# Fitting an antibody to a mixed surface on ErpA

A site that mixes greasy and charged side chains poses a chemical problem: a binder has to cover the nonpolar groups without stripping water from polar ones and leaving them unpaired. The target here, the iron-sulfur cluster insertion protein ErpA from Syntrophus, presented such a surface to an antibody Fv. All structures and outcomes below were computed, and none was measured in a laboratory.

Target sequence: MMILDVTEKADAAIRQFLENRTGSSTIRILRQNALGPGLAMVIDEPGEKDLTVTVRNIVFAINRDLLNKARPIRIDFVEYGGRKGFLLTSSLPTGGCG

Starting antibody: VH: QVQLQESGPGLVKPSETLSLTCTVSGFSVSKGDWHWVRQAPGKGLEWLGVIRRNGDTKYNTPFTSRLTISVDTSKNQFSLKLSSVTAADTAVYYCAREMASGSLHWGQGTLVTVSS VL: EIVLTQSPDFQSVTPKEKVTITCRASQSIIMNLHWYQQKPDQSPKLLIKHGFILMSGIPSRFSGSGSGTDFTLTINSLEAEDAATYYCQQAFNGLVTFGQGTKLEIK

This is the structural model for those sequences.
């Protein structure tokens, strides 16, 4: 059962992003606000209640309860109107606007 | 429980070298990335530079010719030297540890006055 | 170089009112923006990391939002003790930059 699906484009973009950092880095996935479906990626250490998932030798961390609500999570890197960026999708409800 | 304490002379003459030391407690200086930040009276925060755990340094562009940051692992300290100072270098100087997020954990700061 | 521009530079506010401070990055830093409060003669105090994560011990009247280039710090129902200068900060590219600061005074 797939927990976290990281596309090849997303993997390449994350590696380029991390190349300017020293030491080991963890990608932490967070809920951007309590009422909405938005997820964010940040570089940070895992939280105490996080589970870690390694995809292609990159360590991802996410709060255990959030993962249960949001799985499966997909991370893609897309071009949209001439801009490039990460797209995180999940099972979280799409209602709730901030 | 990481503690950072700046130390050094509070008064420096123009054209001389400003030298400060940050003593680190509760954490090994060899395992962190260490910053210096200053703040002139009534002014904003100004990043000076970083020394990384692998020994690499990055300095803010205006300071590249005057600034040296170094580590002394035997004393668990890191240091700042800023050469050829002027009155414009009068500021509170902070040492700081970079957290995993890229945010900073700050020392108390020490005022250095350059008296012309 | 990533430049952070804050707005406003200064704001005088009546207690209990809502305060909004913005920080704009010259290029996307995704969510790698941090907010500090600094009172006179004190070191900066981390309020919010990664744009929206409230640090332990910080009152819930503080909140943060935004991503990419545009970030906002909000103080809901201002208290007298919130009079301070506020800074945004990034380290996304391995270098640190700060916004120029926003000084907040209470009427």
């Amino acid at each position: 059962m797939m927990i976290l699906d990281v596309t090849e484009k997303a993997d390449a973009a994350i590696r380029q992003f991390l190349e300017n950092r020293t030491g080991s880095s963890t990608i932490r996935i967070l809920r951007q606000n309590a009422l909405g479906p938005g997820l964010a990626m940040v570089i940070d250490e895992p939280g105490e209640k996080d589970l870690t998932v390694t995809v292609r030798n990159i360590v991802f961390a996410i709060n255990r309860d959030l993962l249960n609500k949001a799985r499966p999570i997909r991370i893609d890197f897309v071009e949209y109107g001439g801009r490039k960026g990460f797209l995180l999708t999940s099972s979280l409800p799409t209602g709730g606007c901030g | 429980q990481v503690q950072l304490q700046e130390s050094g002379p509070g008064l420096v003459k123009p054209s001389e070298t400003l030298s400060l030391t940050c003593t680190v407690s509760g954490f090994s200086v060899s395992k962190g990335d260490w910053h210096w930040v200053r703040q002139a009276p009534g002014k904003g925060l100004e990043w000076l530079g970083v020394i990384r755990r692998n020994g690499d340094t990055k300095y803010n562009t205006p300071f590249t010719s005057r600034l040296t940051i170094s580590v002394d692992t035997s004393k668990n300290q890191f240091s700042l030297k800023l050469s050829s100072v002027t009155a414009a270098d009068t500021a509170v100087y902070y040492c700081a540890r970079e957290m995993a997020s890229g945010s900073l954990h700050w020392g108390q700061g020490t005022l250095v006055t350059v008296s012309s | 170089e990533i430049v952070l521009t804050q707005s406003p530079d200064f704001q005088s506010v009546t207690p209990k009112e809502k305060v909004t401070i913005t920080c704009r990055a010259s290029q996307s830093i995704i969510m790698n923006l941090h907010w500090y409060q600094q009172k006179p003669d004190q070191s900066p105090k981390l309020l919010i990391k990664h744009g929206f994560i409230l640090m332990s011990g910080i009152p819930s009247r503080f909140s943060g939002s935004g991503s990419g280039t545009d970030f906002t710090l909000t103080i809901n129902s201002l208290e007298a003790e919130d009079a301070a200068t506020y800074y945004c900060q990034q380290a996304f590219n391995g270098l640190v930059t700060f916004g120029q600061g926003t000084k907040l005074e209470i009427k």

Residues are numbered sequentially along each chain, not by an antibody convention. On the target, a helix carried F17, strands carried L30, A40, V42 and I43, and loops supplied the polar R21, T22, Q32, D44 and E45. Each mutant was made from the working design, the best one up to that point, and compared with it.

## 1. Heavy-chain R53H / light-chain H50Y

When we introduced heavy-chain R53H with light-chain H50Y, predicted binding became much looser. Light-chain H50, in CDR-L2, had rested against target V42 and D44, hydrogen bonding to D44 and the backbone of I43. Heavy-chain R53, in CDR-H2, had only grazed target T22.

The mutant could not be placed reliably on ErpA. A longer tyrosine may have been unable to reproduce the histidine's bonds, though the two edits were not separated. Neither was kept.

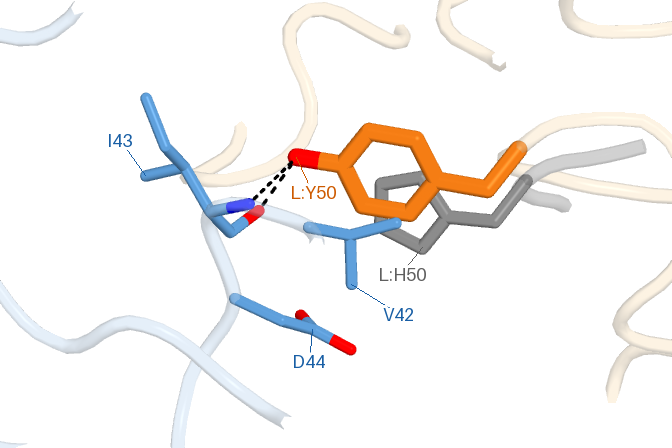
Light-chain H50Y is shown with the old side chain in gray, the new one in orange, and target V42, I43 and D44 in blue. Here and below, any dashes link polar atoms that lie close in one sampled model; the text goes by what most predictions agree on, which may be fewer bonds.

## 2. Heavy-chain A100G / light-chain N32I

Modeled here were heavy-chain A100G and light-chain N32I, which appeared to impair binding severely. Heavy-chain A100, in CDR-H3, had lain against target D44 and E45, while light-chain N32, in CDR-L1, had brushed target F17, R21 and I43.

No dependable complex emerged. Glycine removes a methyl group and can loosen a loop, and isoleucine puts branched hydrocarbon in place of a polar amide, so either could have been responsible. The working design stood.

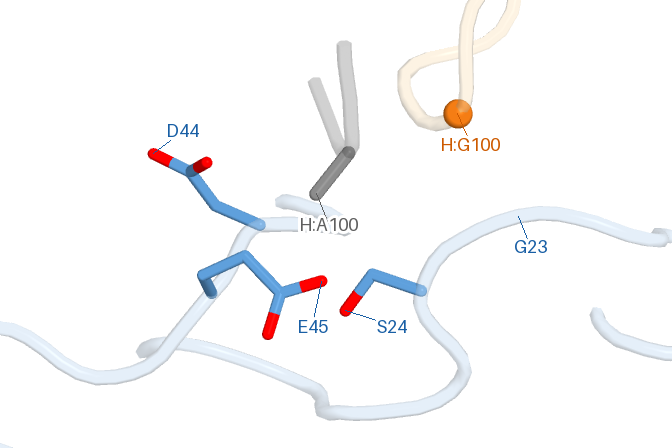
Heavy-chain A100G is shown with target G23, S24, D44 and E45.

## 3. Heavy-chain N54Y / light-chain H50W

The mutant with heavy-chain N54Y and light-chain H50W was predicted to engage ErpA far less strongly than the working design did. Heavy-chain N54, in CDR-H2, had scarcely reached target T22, whereas light-chain H50 had bonded to target I43 and D44.

The new binding geometry was uncertain. Both larger rings at light-chain position 50 had now accompanied steep losses, suggesting limited room, although each came with another edit. The pair was dropped.

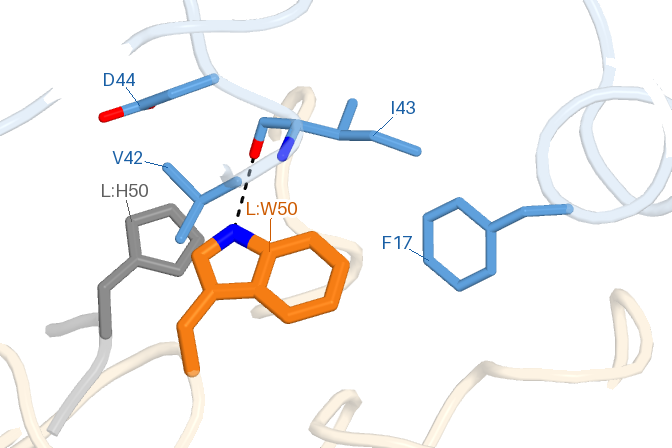
Light-chain H50W is shown with target F17, V42, I43 and D44.

## 4. Light-chain F92I

With light-chain F92I, we saw tighter predicted binding. This CDR-L3 position leaned on target F17 both before and after, so an aliphatic side chain could also cover that ring. Elsewhere, the backbone of heavy-chain A100 gained a hydrogen bond to target R21.

The smaller isoleucine may have let the antibody settle differently while preserving the hydrophobic contact. This mutant became the working design.

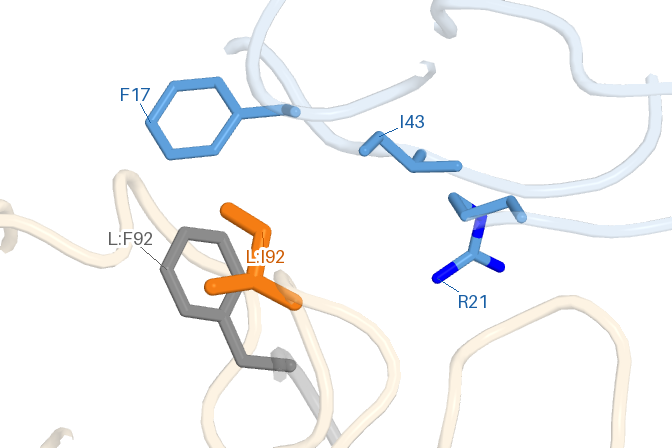
Light-chain F92I is shown with target F17, R21 and I43.

## 5. Heavy-chain D56K / light-chain I92F

This model combined heavy-chain D56K with light-chain I92F, and binding appeared to weaken. Heavy-chain position 56, in CDR-H2, made no lasting contact with either charge, and the restored light-chain phenylalanine still met target F17.

Undoing the previous edit was the simplest explanation, though a longer-range effect of the charge reversal could not be excluded. The working design kept heavy-chain D56 and light-chain I92.

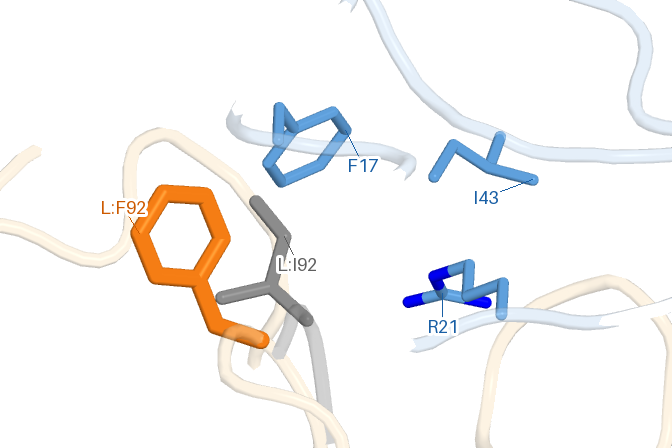
Light-chain I92F is shown with target F17, R21 and I43.

## 6. Heavy-chain A100H / light-chain K49N

The mutant carrying heavy-chain A100H and light-chain K49N was computed to hold the target less strongly than the working design did. The new histidine hydrogen bonded to target E45, but the alanine's backbone bond to target R21 disappeared. Light-chain K49, a framework residue, had formed a salt bridge with target D44, and the shorter, neutral asparagine found no steady partner.

Light-chain I30 and N32 gained packing against target I43, and the light-chain I92 backbone bonded to target R21, while light-chain I53 left target L30. The new contacts plausibly failed to repay the lost charge pair. Both edits were discarded.

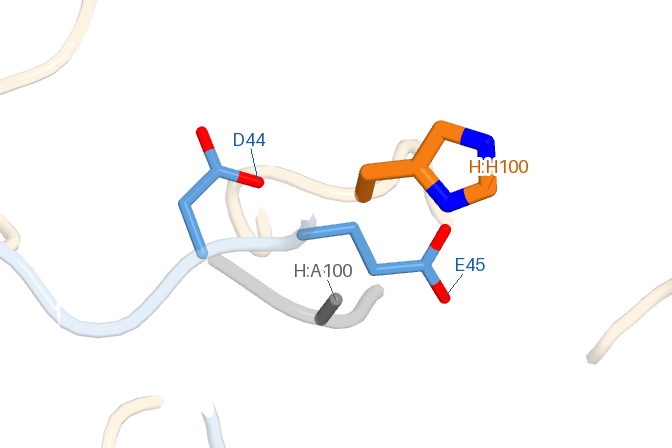
Heavy-chain A100H is shown with target D44 and E45.

## 7. Heavy-chain R52T / light-chain I92W

Introducing heavy-chain R52T with light-chain I92W loosened predicted binding. The threonine, in CDR-H2, touched target T22 as the arginine had. The tryptophan kept the contact with target F17 and also reached N20.

These contacts did not explain the decline, and neither edit could be singled out. The working design was unchanged.

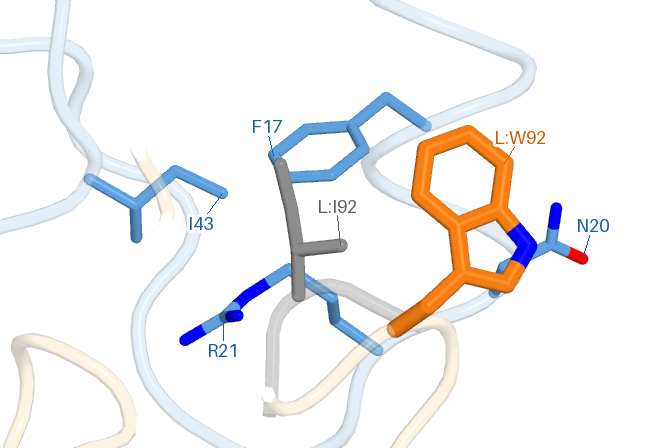
Light-chain I92W is shown with target F17, N20, R21 and I43.

## 8. Light-chain M31D

Light-chain M31D was modeled alone and appeared to impair binding greatly. The methionine, in CDR-L1, had skimmed target Q32, A40, M41 and V42. With aspartate, no trustworthy arrangement of the complex was found.

A carboxylate is costly to remove from water, and this mostly nonpolar patch had no positive charge to compensate, which probably accounted for the loss. The edit was rejected.

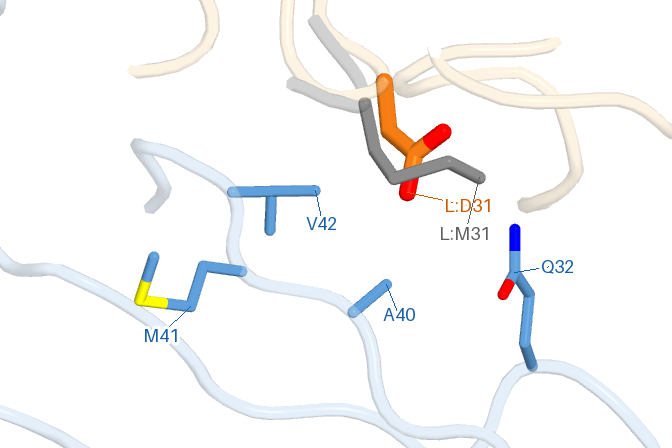
Light-chain M31D is shown with target Q32, A40, M41 and V42.

## 9. Light-chain M31Y/I53V

The light-chain M31Y/I53V mutant was predicted to engage ErpA more strongly than the working design did. Where methionine had made only glancing contact, tyrosine lay against target Q32 and A40 and hydrogen bonded to Q32. In CDR-L2, the shorter valine retained little of the isoleucine's contact with target L30.

Tyrosine seemed the likelier contributor, offering a ring to the nonpolar surface and a polar group to the glutamine. Both edits were carried forward.

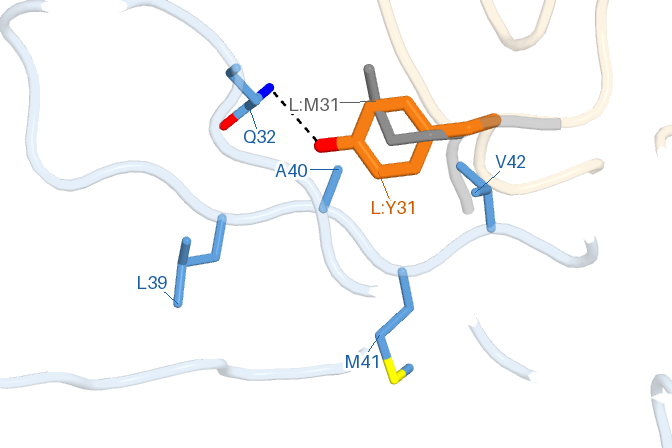
Light-chain M31Y is shown with target Q32, L39, A40, M41 and V42.

## 10. Light-chain I30F/I92W

When we introduced light-chain I30F/I92W, predicted binding tightened. Both isoleucines, in CDR-L1 and CDR-L3, had touched target F17, and both aromatic replacements did too. Heavy-chain R53 lost a contact with target G23.

Broader rings may have enclosed target F17 more fully. Yet the same tryptophan had been part of the weaker mutant 7, so its value may have depended on its neighbors, or the accompanying edits may have decided both results. The pair joined the working design.

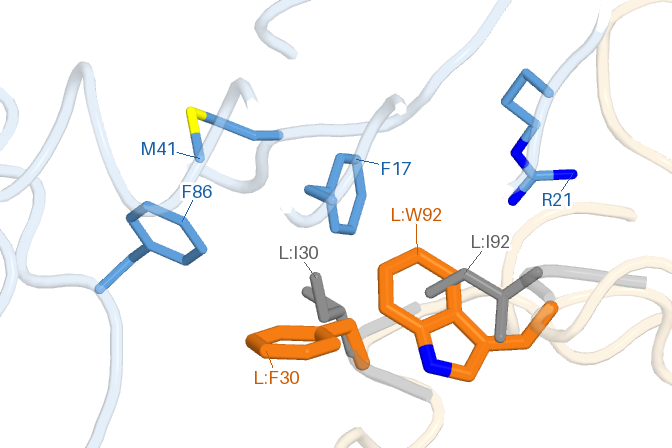
Light-chain I30F/I92W is shown with target F17, R21, M41 and F86.

## 11. Light-chain Y31M

Modeled in this case was the reversal light-chain Y31M, and it appeared to weaken binding. Tyrosine had covered target Q32, A40 and V42 and hydrogen bonded to Q32, whereas methionine kept only V42. Heavy-chain R53 picked up contacts with target T22 and G23, evidently without making up the difference.

This single edit isolated the tyrosine's contribution, supporting the interpretation of mutant 9. Light-chain Y31 stayed.

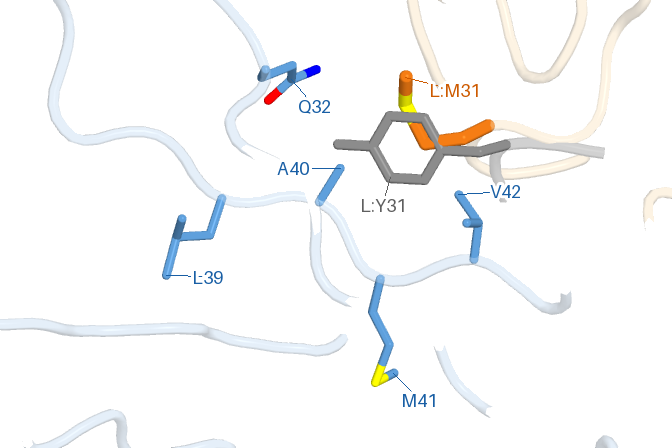
Light-chain Y31M is shown with target Q32, L39, A40, M41 and V42.

## 12. Heavy-chain S101V / light-chain W92D

The mutant with heavy-chain S101V and light-chain W92D was computed to bind far less strongly than the working design did. Heavy-chain S101, in CDR-H3, had sat at the fringe of target I43 and D44, and light-chain W92 had rested on target F17.

The mutant's placement was too uncertain to read contacts from. Aspartate would be a poor cover for a phenyl ring, though the branched valine might also have crowded its surroundings. Neither edit was retained.

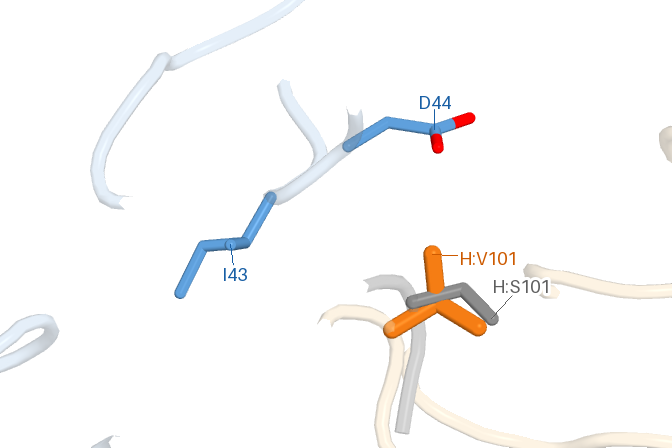
Heavy-chain S101V is shown with target I43 and D44.

## 13. Heavy-chain N54Q / light-chain H50M

With heavy-chain N54Q and light-chain H50M, we saw much looser predicted binding. The glutamine made fuller contact with target T22, and heavy-chain E98 gained a salt bridge to target R21. The methionine lay against target V42 and I43 but lacked the histidine's hydrogen bond to D44.

Since this flexible side chain found room, bulk alone seemed unlikely to explain the results at light-chain position 50. Losing a well-placed polar partner for target D44 probably mattered too. The working design stood.

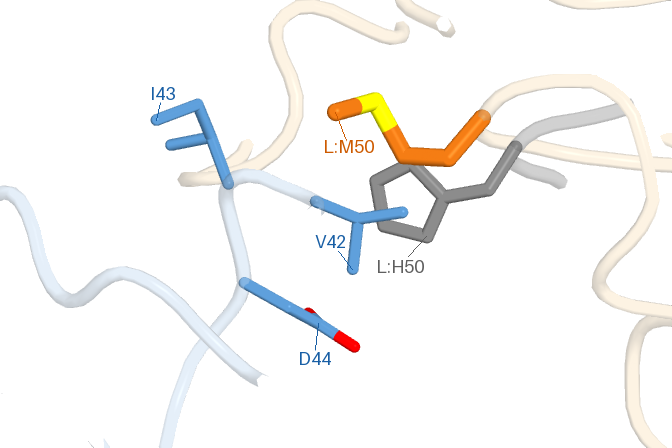
Light-chain H50M is shown with target V42, I43 and D44.

## 14. Light-chain H50A/F52L

Light-chain H50A/F52L was modeled next and appeared to impair binding. Alanine kept the contact with target V42 but lost D44, against which light-chain K49 now packed. Also in CDR-L2, phenylalanine had spanned target L30, Q32 and A40, while leucine reached only L30.

The decline was milder than with the other histidine replacements, perhaps because alanine left room for the neighboring lysine, although the partner edits differed. Both edits were set aside.

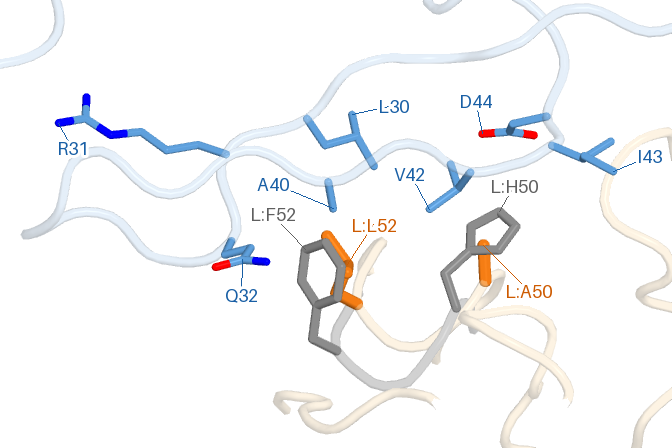
Light-chain H50A/F52L is shown with target L30, Q32, A40, V42 and D44.

## 15. Light-chain N93H

The light-chain N93H mutant was predicted to engage the target about as strongly as the working design did. The asparagine, in CDR-L3, had no persistent target contact, and histidine only brushed target F17 and N20.

The position seemed too peripheral for this exchange to matter, and the working design kept its asparagine.

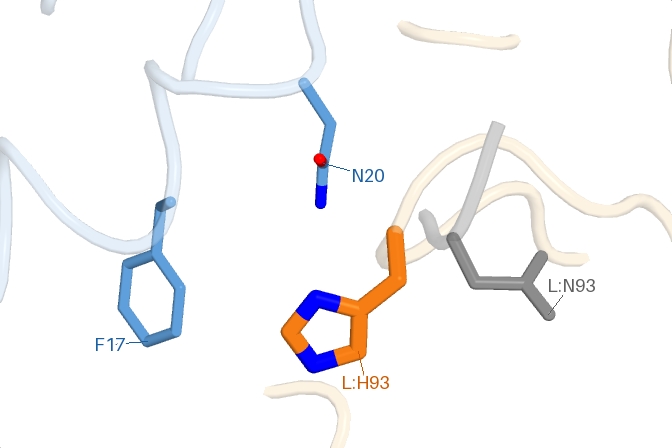
Light-chain N93H is shown with target F17 and N20.

## 16. Light-chain N32Y/F52Y

Introducing light-chain N32Y/F52Y made predicted binding far looser. Light-chain N32 had lightly touched target R21, and light-chain F52 had covered target L30, Q32 and A40.

No reliable bound structure was obtained. The first tyrosine may have been too large for the asparagine's space, or the second may have buried an unpaired hydroxyl. Neither was adopted.

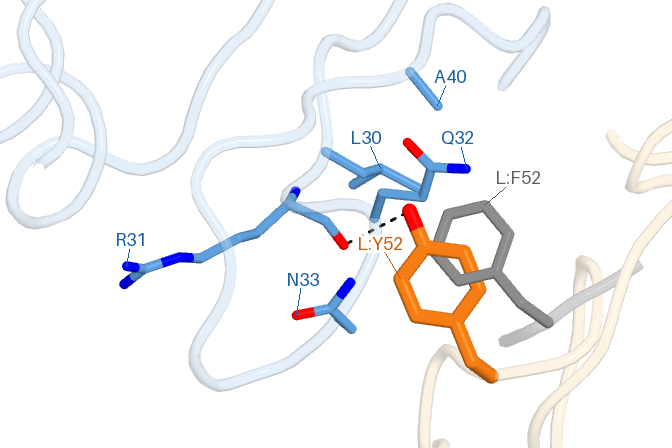
Light-chain F52Y is shown with target L30, R31, Q32, N33 and A40.

## The resulting design and what the site favored

Mutant 10 ranked best overall. It differed from the start by light-chain I30F/M31Y/I53V/F92W and was predicted to bind far better, with moderate confidence in the modeled interface.

Final antibody: VH: QVQLQESGPGLVKPSETLSLTCTVSGFSVSKGDWHWVRQAPGKGLEWLGVIRRNGDTKYNTPFTSRLTISVDTSKNQFSLKLSSVTAADTAVYYCAREMASGSLHWGQGTLVTVSS VL: EIVLTQSPDFQSVTPKEKVTITCRASQSIFYNLHWYQQKPDQSPKLLIKHGFVLMSGIPSRFSGSGSGTDFTLTINSLEAEDAATYYCQQAWNGLVTFGQGTKLEIK

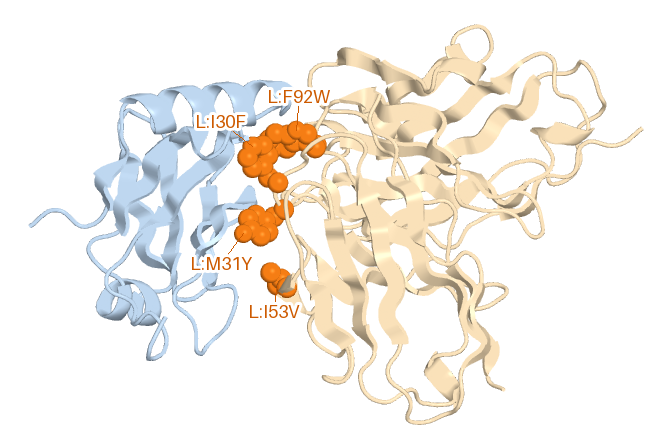
The whole final complex is shown with ErpA in pale blue, the antibody in pale orange, and side chains that differ from the start as orange spheres.

The predictions favored an interface carried mainly by the light chain. The best-isolated preference was for light-chain Y31, which covered target A40 and V42 while hydrogen bonding to Q32. Light-chain F52 spread a nonpolar ring over target L30, Q32 and A40. Target F17 was best served by hydrophobic partners, with light-chain F30 and W92 favored as a pair.

Around target D44, the favored chemistry was polar: a positive charge from light-chain K49 and a compact hydrogen-bonding ring from light-chain H50. Heavy-chain A100 added a small contact there, while heavy-chain D33 hydrogen bonded to target T22 and heavy-chain R52 rested against it.

The predictions argued directly against aspartate at light-chain position 31. Less directly, because the edits came in pairs, they argued against aspartate at light-chain position 92, bulky replacements for light-chain N32, and giving up light-chain K49, H50 or F52. Overall, they favored broad rings over the nonpolar patches with the partners of target D44 left intact.